Editing a minibinder against a Burkholderiales DUF5071 protein

The starting design is a helical minibinder of 76 residues that lays its third helix across the target, a DUF5071 domain-containing protein from Burkholderiales, with some support from its second helix. Every structure here is a prediction, and each effect on binding is computed from the modelled interface rather than measured.

Target sequence, possibly one domain of the protein: MPAAADSSRNPANAVPTDKHDLLGAEIIVASGYPAVHAQLPALLVWMQDINWPVARVLAPFLAGIGAPLADHVRTILASDDPIWTYNVLAYLVSASAPLAMAVEPQLTRLAAQPSQAERDEGVDELARQILATLSAHR

Starting design: NELAERVIRFVERFLEQLDEDDPERIDVLAEMIAALRRLIESGDISESTRERARRAYKEARRKQAKLWFYQQRRRQ

Predicted starting complex, target first:
């Protein structure tokens, strides 16, 4: 087997292991979707802080995937992590009308029945904005 | 509380002057967001000051997303 870092890194084991693993992030991006489909849950964890160097590389790639993210995004929107929820809405859902349509019921819940933590992070306001954008596209 | 309000006013002024197409400011904005979160979590500020900080925090995060998308369009 080649050297450990780049030669052994394929999509299955290229998922970044820390916030500075830019080589892993670039291998993921270069592999593309759907090659990395099985890794999507682990990749979305990096959206928990958009300021992480790895997140800045992965976020444009994830935003381009769109509706195939929907099952994983629904899980995140139901989580007790409003910062993660906000980042997924702001950087992924807002960038893809097909994804936004696929998670519209979850957006409706966030807009109508936010927890206090979701309200404090602005998740409810962002969900309302995305829903308004969907209505305008009809 | 006075120091907190000075920080908040500084951030508010920065946000008012920030152009949507100035991606060089994105790291500075990230630091301001972190500072506002620390203020919001502080036990030593009044409720009105906390609400003001939270408003600035939400606006800063909106600006951050806009700058990020602008930077992505320029990369294309």
């Amino acid at each position: 087997m080649p050297a450990a870092a780049d030669s052994s890194r394929n999509p299955a084991n290229a998922v970044p292991t820390d916030k500075h693993d830019l080589l892993g992030a670039e291998i993921i991006v270069a592999s593309g979707y759907p090659a990395v489909h099985a890794q999507l849950p682990a990749l979305l964890v990096w959206m928990q802080d958009i300021n992480w160097p790895v997140a800045r590389v992965l976020a444009p790639f994830l935003a381009g995937i769109g509706a195939p993210l929907a099952d994983h995004v629904r899980t995140i929107l139901a989580s007790d992590d409003p910062i993660w929820t906000y980042n997924v809405l702001a950087y992924l859902v807002s960038a893809s009308a097909p994804l936004a349509m696929a998670v519209e019921p979850q957006l409706t819940r966030l807009a109508a029945q936010p927890s206090q933590a979701e309200r404090d992070e602005g998740v409810d306001e962002l969900a309302r904005q995305i829903l308004a954008t969907l209505s305008a596209h009809r | 509380n006075e120091l907190a309000e000075r920080v908040i006013r500084f951030v508010e002024r920065f946000l008012e002057q920030l152009d949507e197409d100035d991606p060089e400011r994105i790291d500075v904005l990230a630091e301001m967001i972190a500072a506002l979160r620390r203020l919001i979590e502080s036990g030593d500020i009044s409720e009105s000051t906390r609400e003001r900080a939270r408003r600035a925090y939400k606006e800063a995060r909106r600006k951050q997303a806009k700058l990020w998308f602008y930077q992505q369009r320029r990369r294309q």

One end of the interface is charged. On binder helix 3, R54, K58 and R61 form salt bridges with the target's D120, E125 and E121, respectively, and Y57 hydrogen bonds to E121. Further along, binder Q64 hydrogen bonds to target N51, while A65, W68 and F69 cover a more hydrophobic patch around target Y91. From helix 2, D27 pairs with target R56, and R37 meets target I83 and E121. Each step edits the template, meaning the best design so far.

Step 1 makes A30→G in helix 2 and R54→K in helix 3, and predicted binding stays about the same. Glycine, like alanine, only grazes target N51. Lysine keeps both the packing and the salt bridge with target D120, which suggests that either long, positive side chain suits this spot. Neither edit is carried forward.

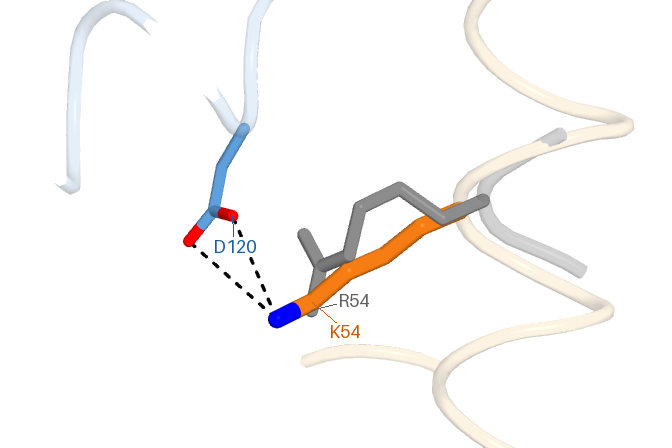
R54→K beside target D120, with the old side chain in gray, the new one in orange and the target residue in blue. Throughout, dashed lines are the polar contacts of just the one model drawn; the text goes by what most predictions agree on, which may be fewer bonds.

Step 2 pairs K58→Y with F69→Y, both in helix 3, and the design is far less likely to bind, by the model. In the template, K58 pairs with target E125 and hydrogen bonds to the backbone of R119, while F69 rests on target Y91 and A95. The variant cannot be placed reliably, so its contacts are unknown. Losing a positive charge beside an acidic patch is a plausible cause, but the two effects cannot be separated. The template stays.

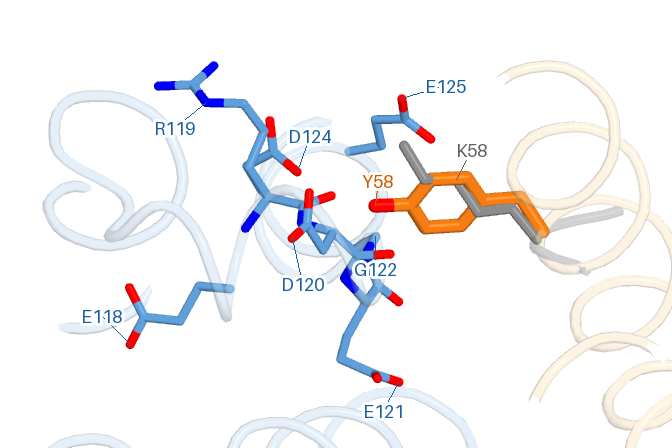
K58→Y, with the variant laid onto the template's pose, near target R119, D120, E121, G122 and E125.

With I26→W in helix 2 and W68→F in helix 3, step 3 is predicted to bind better. I26 has no steady partner, whereas tryptophan reaches target I50, R56 and Y91. The smaller ring of F68 still covers target A59, P60 and Y91. Elsewhere, binder A30 settles against target N51, and K58 stops packing against target G122. The added surface of W26 may explain the gain, though neither edit is tested alone. Both enter the template.

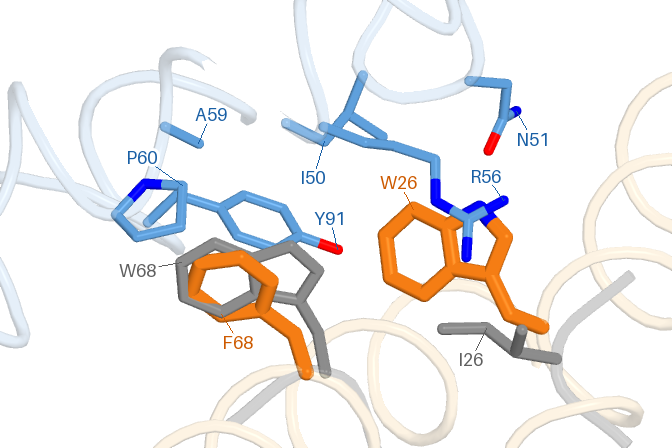
W68→F and I26→W among target I50, N51, R56, A59, P60 and Y91.

Step 4 introduces A34→L in helix 2 and Q71→E in helix 3, and the modelled interaction gets stronger. Neither position touches the target consistently, before or after, so the contacts do not explain the result. Both edits are carried forward.

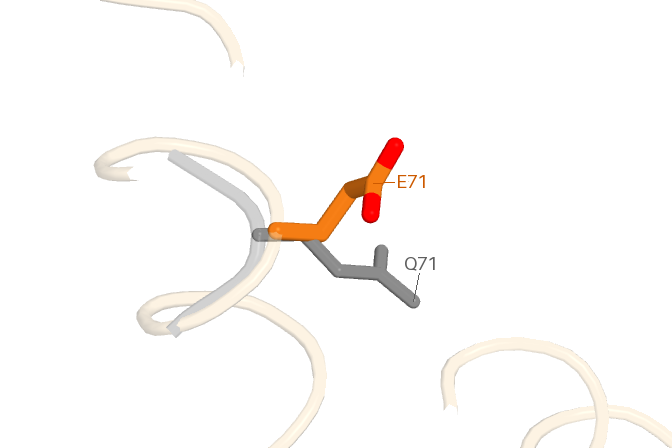
Q71→E, with no target residue close enough to be drawn.

Step 5 combines R54→N and R61→Y, giving a design predicted to bind much more weakly. R54 pairs with target D120 in the template, and R61 lies against target Y86 while holding E121 by both side chain and backbone. The model finds no dependable placement for the variant. Both replacements are neutral, so the loss of two charges facing the acidic patch is a likely reason. Both are dropped.

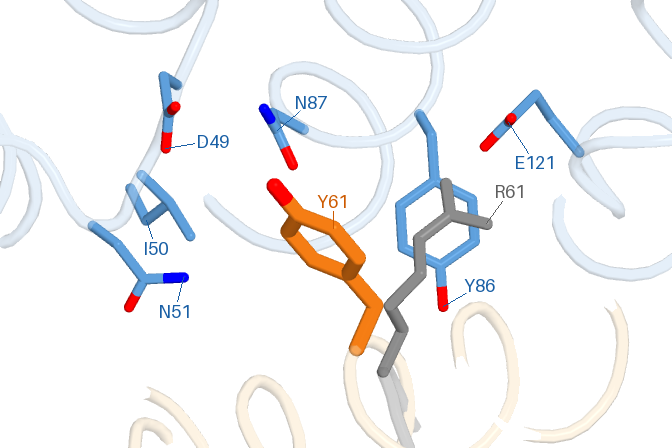
R61→Y with target D49, I50, N51, Y86, N87 and E121.

Step 6 makes the single edit Q64→N in helix 3, and the design is predicted to bind far worse. Asparagine has the same amide as glutamine on a chain one carbon shorter. It loses the hydrogen bond to target N51 and only brushes I50, N51 and Y91, while binder W26 comes off target I50. The amide apparently needs glutamine's reach, and the template keeps Q64.

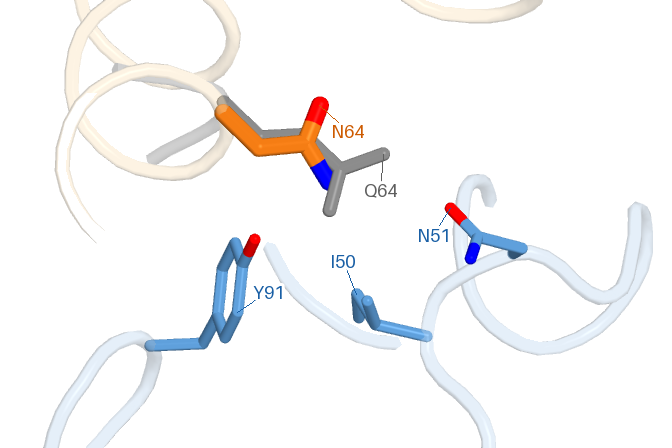
Q64→N beside target I50, N51 and Y91.

In step 7, Q64→F makes the modelled interaction much weaker. The ring lies against target I50 but cannot replace the hydrogen bond to N51, and binder W26 again loses its own contact with I50. Hydrophobic bulk seems a poor trade for the polar link, and the edit is discarded.

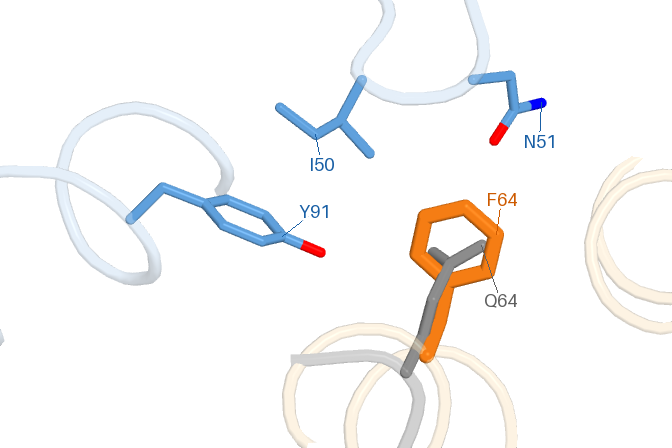
Q64→F beside target I50, N51 and Y91.

Step 8 tries A30→L with F69→Y, and by the model the result is far less likely to bind. Leucine rests on target N51 as alanine does. Y69 keeps the contacts with target Y91 and A95, adds A90 and S94, and hydrogen bonds to the backbone of A90. However, binder Q64 loses its hydrogen bond to N51, perhaps because leucine crowds that residue. Neither edit can be blamed alone, but extra contacts evidently do not guarantee a better prediction. The template is unchanged.

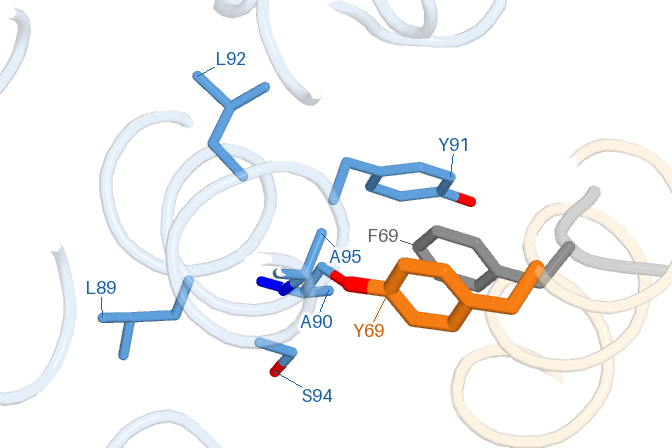
F69→Y near target A90, Y91, S94 and A95.

Step 9, Q64→Y, is predicted to bind much more weakly. Tyrosine leans on target I50 and hydrogen bonds to R56 in place of N51. The changes spread along the interface: binder W26 leaves target I50, R54 loses its salt bridge to D120, and R61 no longer packs against E121. A hydrogen bond to a different partner does not appear to make up for these losses, and Q64 stays.

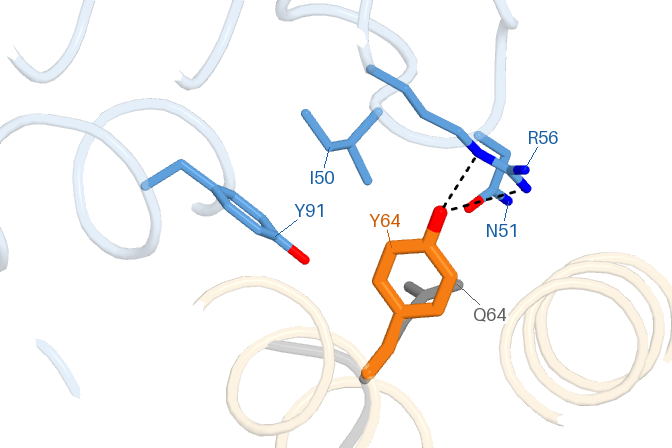
Q64→Y with target I50, N51, R56 and Y91.

Step 10 makes R54→V and F69→G, and the modelled interaction gets weaker. Valine still touches target D120 but has no charge to pair with it, and glycine gives up the packing against target Y91 and A95. Binder R50 picks up a salt bridge with D120, which may soften the loss, while K58 gains packing against target E121 and loses its hydrogen bond to R119. Either edit could be responsible, and neither is kept.

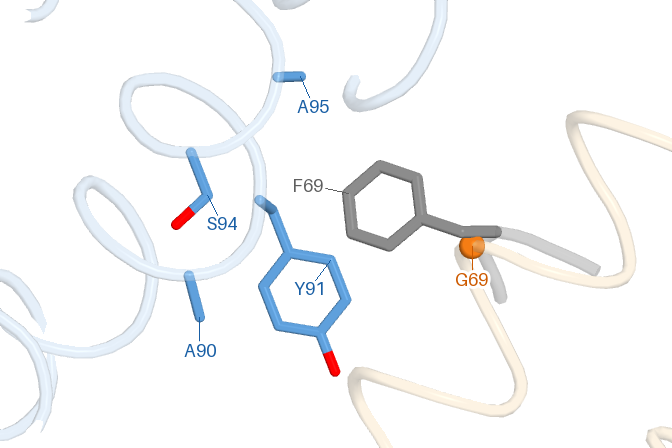
F69→G near target A90, Y91, S94 and A95.

Step 11 brings E41→R in helix 2 and A65→V in helix 3, and the design is predicted to bind more tightly. E41 has no stable contact, and arginine only just reaches target I83. Valine sits against target Y91 as alanine does, with more hydrophobic surface to offer. A closer fit there could help, as could a more positive charge near the acidic patch, but the step does not distinguish them. Both edits join the template.

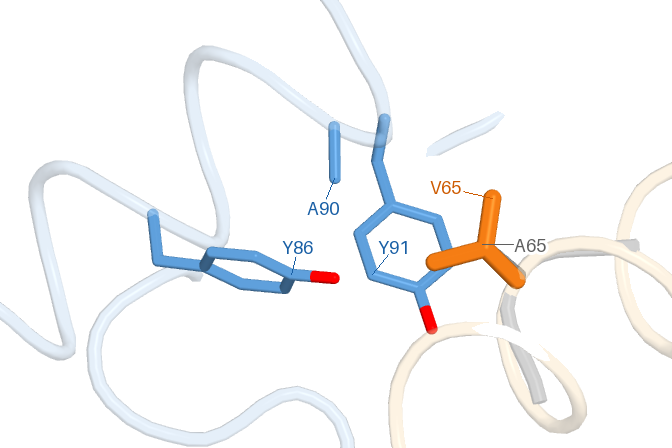
A65→V beside target Y86, A90 and Y91.

After W26→L and R37→V in step 12, the design is much less likely to bind, by the model. In the current template, W26 lies against target I50 and R56, and R37 against target I83. The variant has no trustworthy pose from which to read new contacts. Shortening both side chains may remove too much of the support from helix 2. The template keeps both residues.

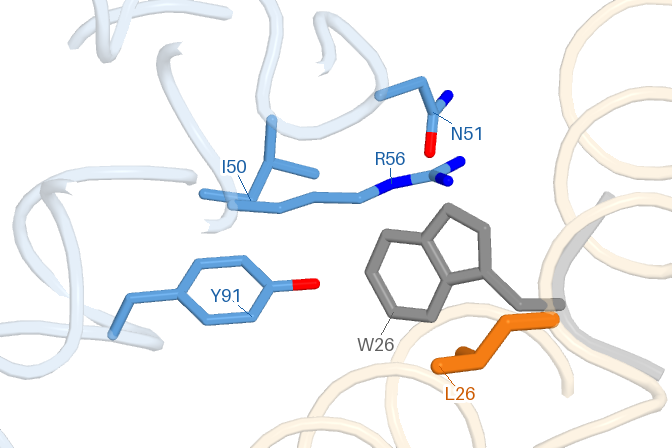
W26→L with target I50, N51, R56 and Y91.

Step 13 combines W26→D with R54→K and leaves the modelled interaction about as strong as before. Aspartate loses tryptophan's packing and only skims target R56. K54 preserves the salt bridge to target D120, and binder V65 gains a contact with target A90. A negative charge near R56 might offset the missing ring, although no salt bridge appears between them. The edits are not adopted.

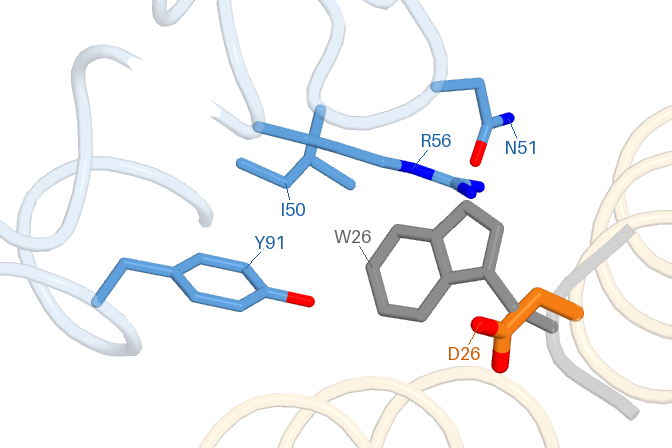
W26→D with target I50, N51, R56 and Y91.

Step 14 is F68→Q, which is predicted to bind worse. Phenylalanine spans target A59, P60 and Y91, whereas glutamine retains only Y91. Since tryptophan also covers all of this patch in the starting design, the surface seems to favor a broad aromatic ring over a flexible polar chain. F68 remains.

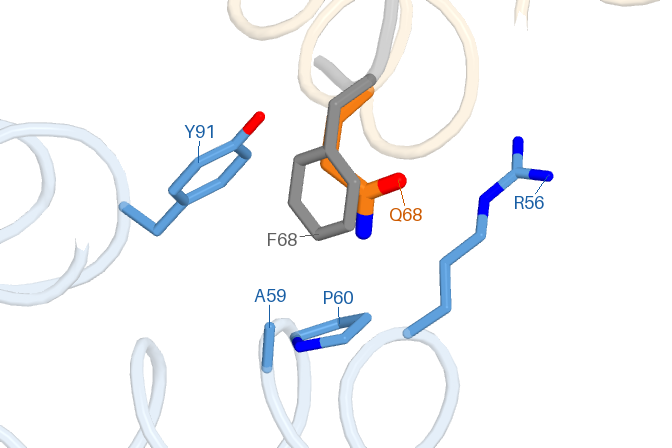
F68→Q near target R56, A59, P60 and Y91.

Step 15 makes P23→Y in the loop before helix 2, and the model finds the design more likely to bind. Proline has no lasting contact with the target, but tyrosine is long enough to hydrogen bond to target R56. This added link probably accounts for the gain, though removing proline may also let the loop adjust. Y23 becomes part of the template.

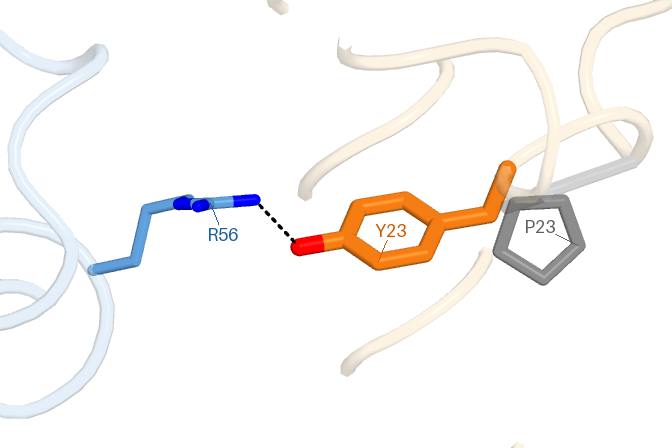
P23→Y beside target R56.

Step 16 pairs Q64→A with F69→Y, and the modelled interaction gets far weaker. Alanine cannot hydrogen bond to target N51 through its side chain and makes only glancing contact with Y91. Y69 keeps the packing against target Y91 and A95 and adds a hydrogen bond to the backbone of Y91. The result fits the other losses of Q64, but every variant carrying Y69 also fares badly, so it may contribute. Both edits are dropped.

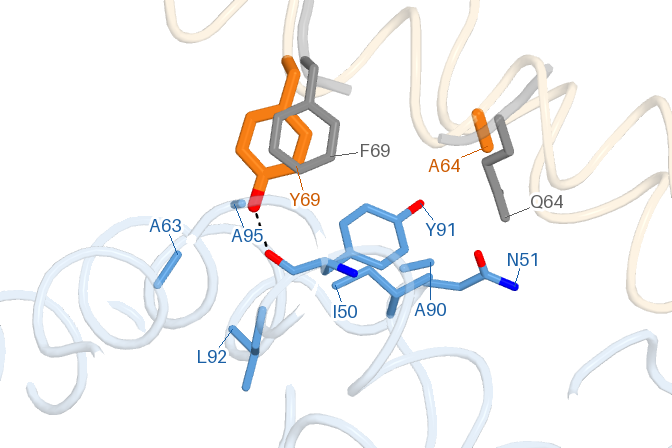
F69→Y and Q64→A among target I50, N51, A90, Y91 and A95.

With Y23→V and V65→A, step 17 is predicted to bind more weakly. Valine at 23 loses the hydrogen bond to target R56 and finds no other steady contact, while alanine at 65 still meets target Y91. The lost bond is a likely cause, given step 15, and the smaller side chain at 65 may add to it. The template holds.

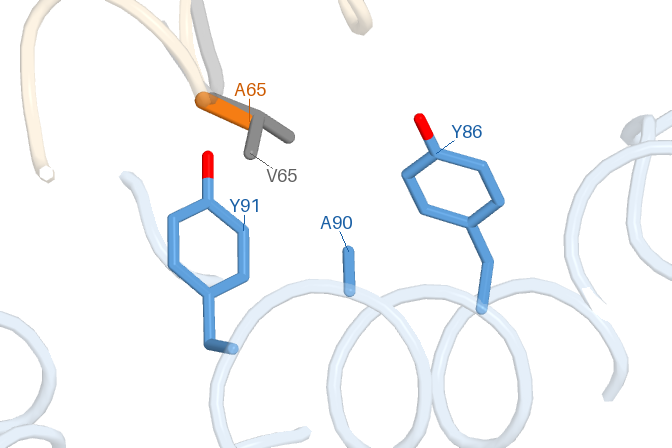
V65→A beside target Y86, A90 and Y91.

Step 18 makes W26→Q, and the design is predicted to bind worse. Glutamine gives up the packing against target I50 and R56, keeping just a faint touch on R56. Aspartate loses the same packing in step 13 with no net cost, which may reflect its charge, although that variant also carries R54→K. W26 is retained.

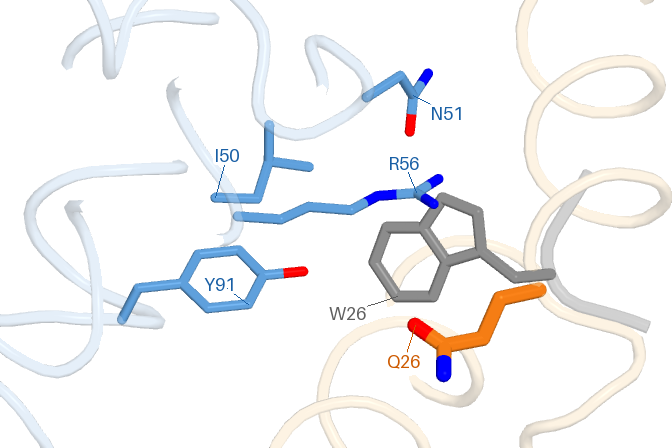
W26→Q with target I50, N51, R56 and Y91.

The best design overall is the template from step 15, which carries P23→Y, I26→W, A34→L, E41→R, A65→V, W68→F and Q71→E. It is predicted to bind far better than the starting design, and its interface is modelled with confidence.

Final design: NELAERVIRFVERFLEQLDEDDYERWDVLAEMILALRRLIRSGDISESTRERARRAYKEARRKQVKLFFYEQRRRQ

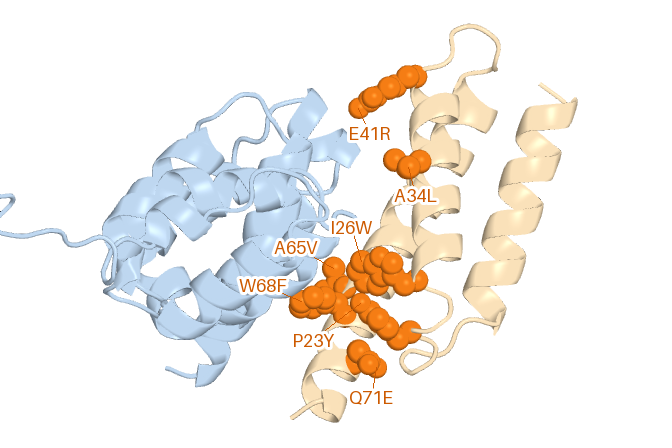
The whole final complex, with the target in pale blue, the binder in pale orange and the side chains that differ from the start as orange spheres.

Against this target, the predictions favor a helix with positive charges at one end, a glutamine in the middle and hydrophobic side chains at the other. Binder R54, K58, R61 and R62 pair with the target's acidic D120, E121 and E125, helped by a hydrogen bond from Y57, and lysine appears to serve equally well at 54. The clearest preference is for binder Q64, which reaches target N51. Around target Y91, the favored combination is valine at 65, an aromatic ring at 68 and phenylalanine at 69. Beside target R56, the model prefers tyrosine at 23 and tryptophan at 26, with aspartate a possible alternative at 26.

The predictions argue against shortening Q64 or replacing it with a ring, and against glutamine at 26 or 68. With less certainty, because the edits come in pairs, they also discourage removing the positive charges at 37, 54, 58 and 61, placing leucine at 26 or 30, and putting tyrosine or glycine at 69. New contacts look most useful when they leave the salt bridges of helix 3 and the hydrogen bond to target N51 intact.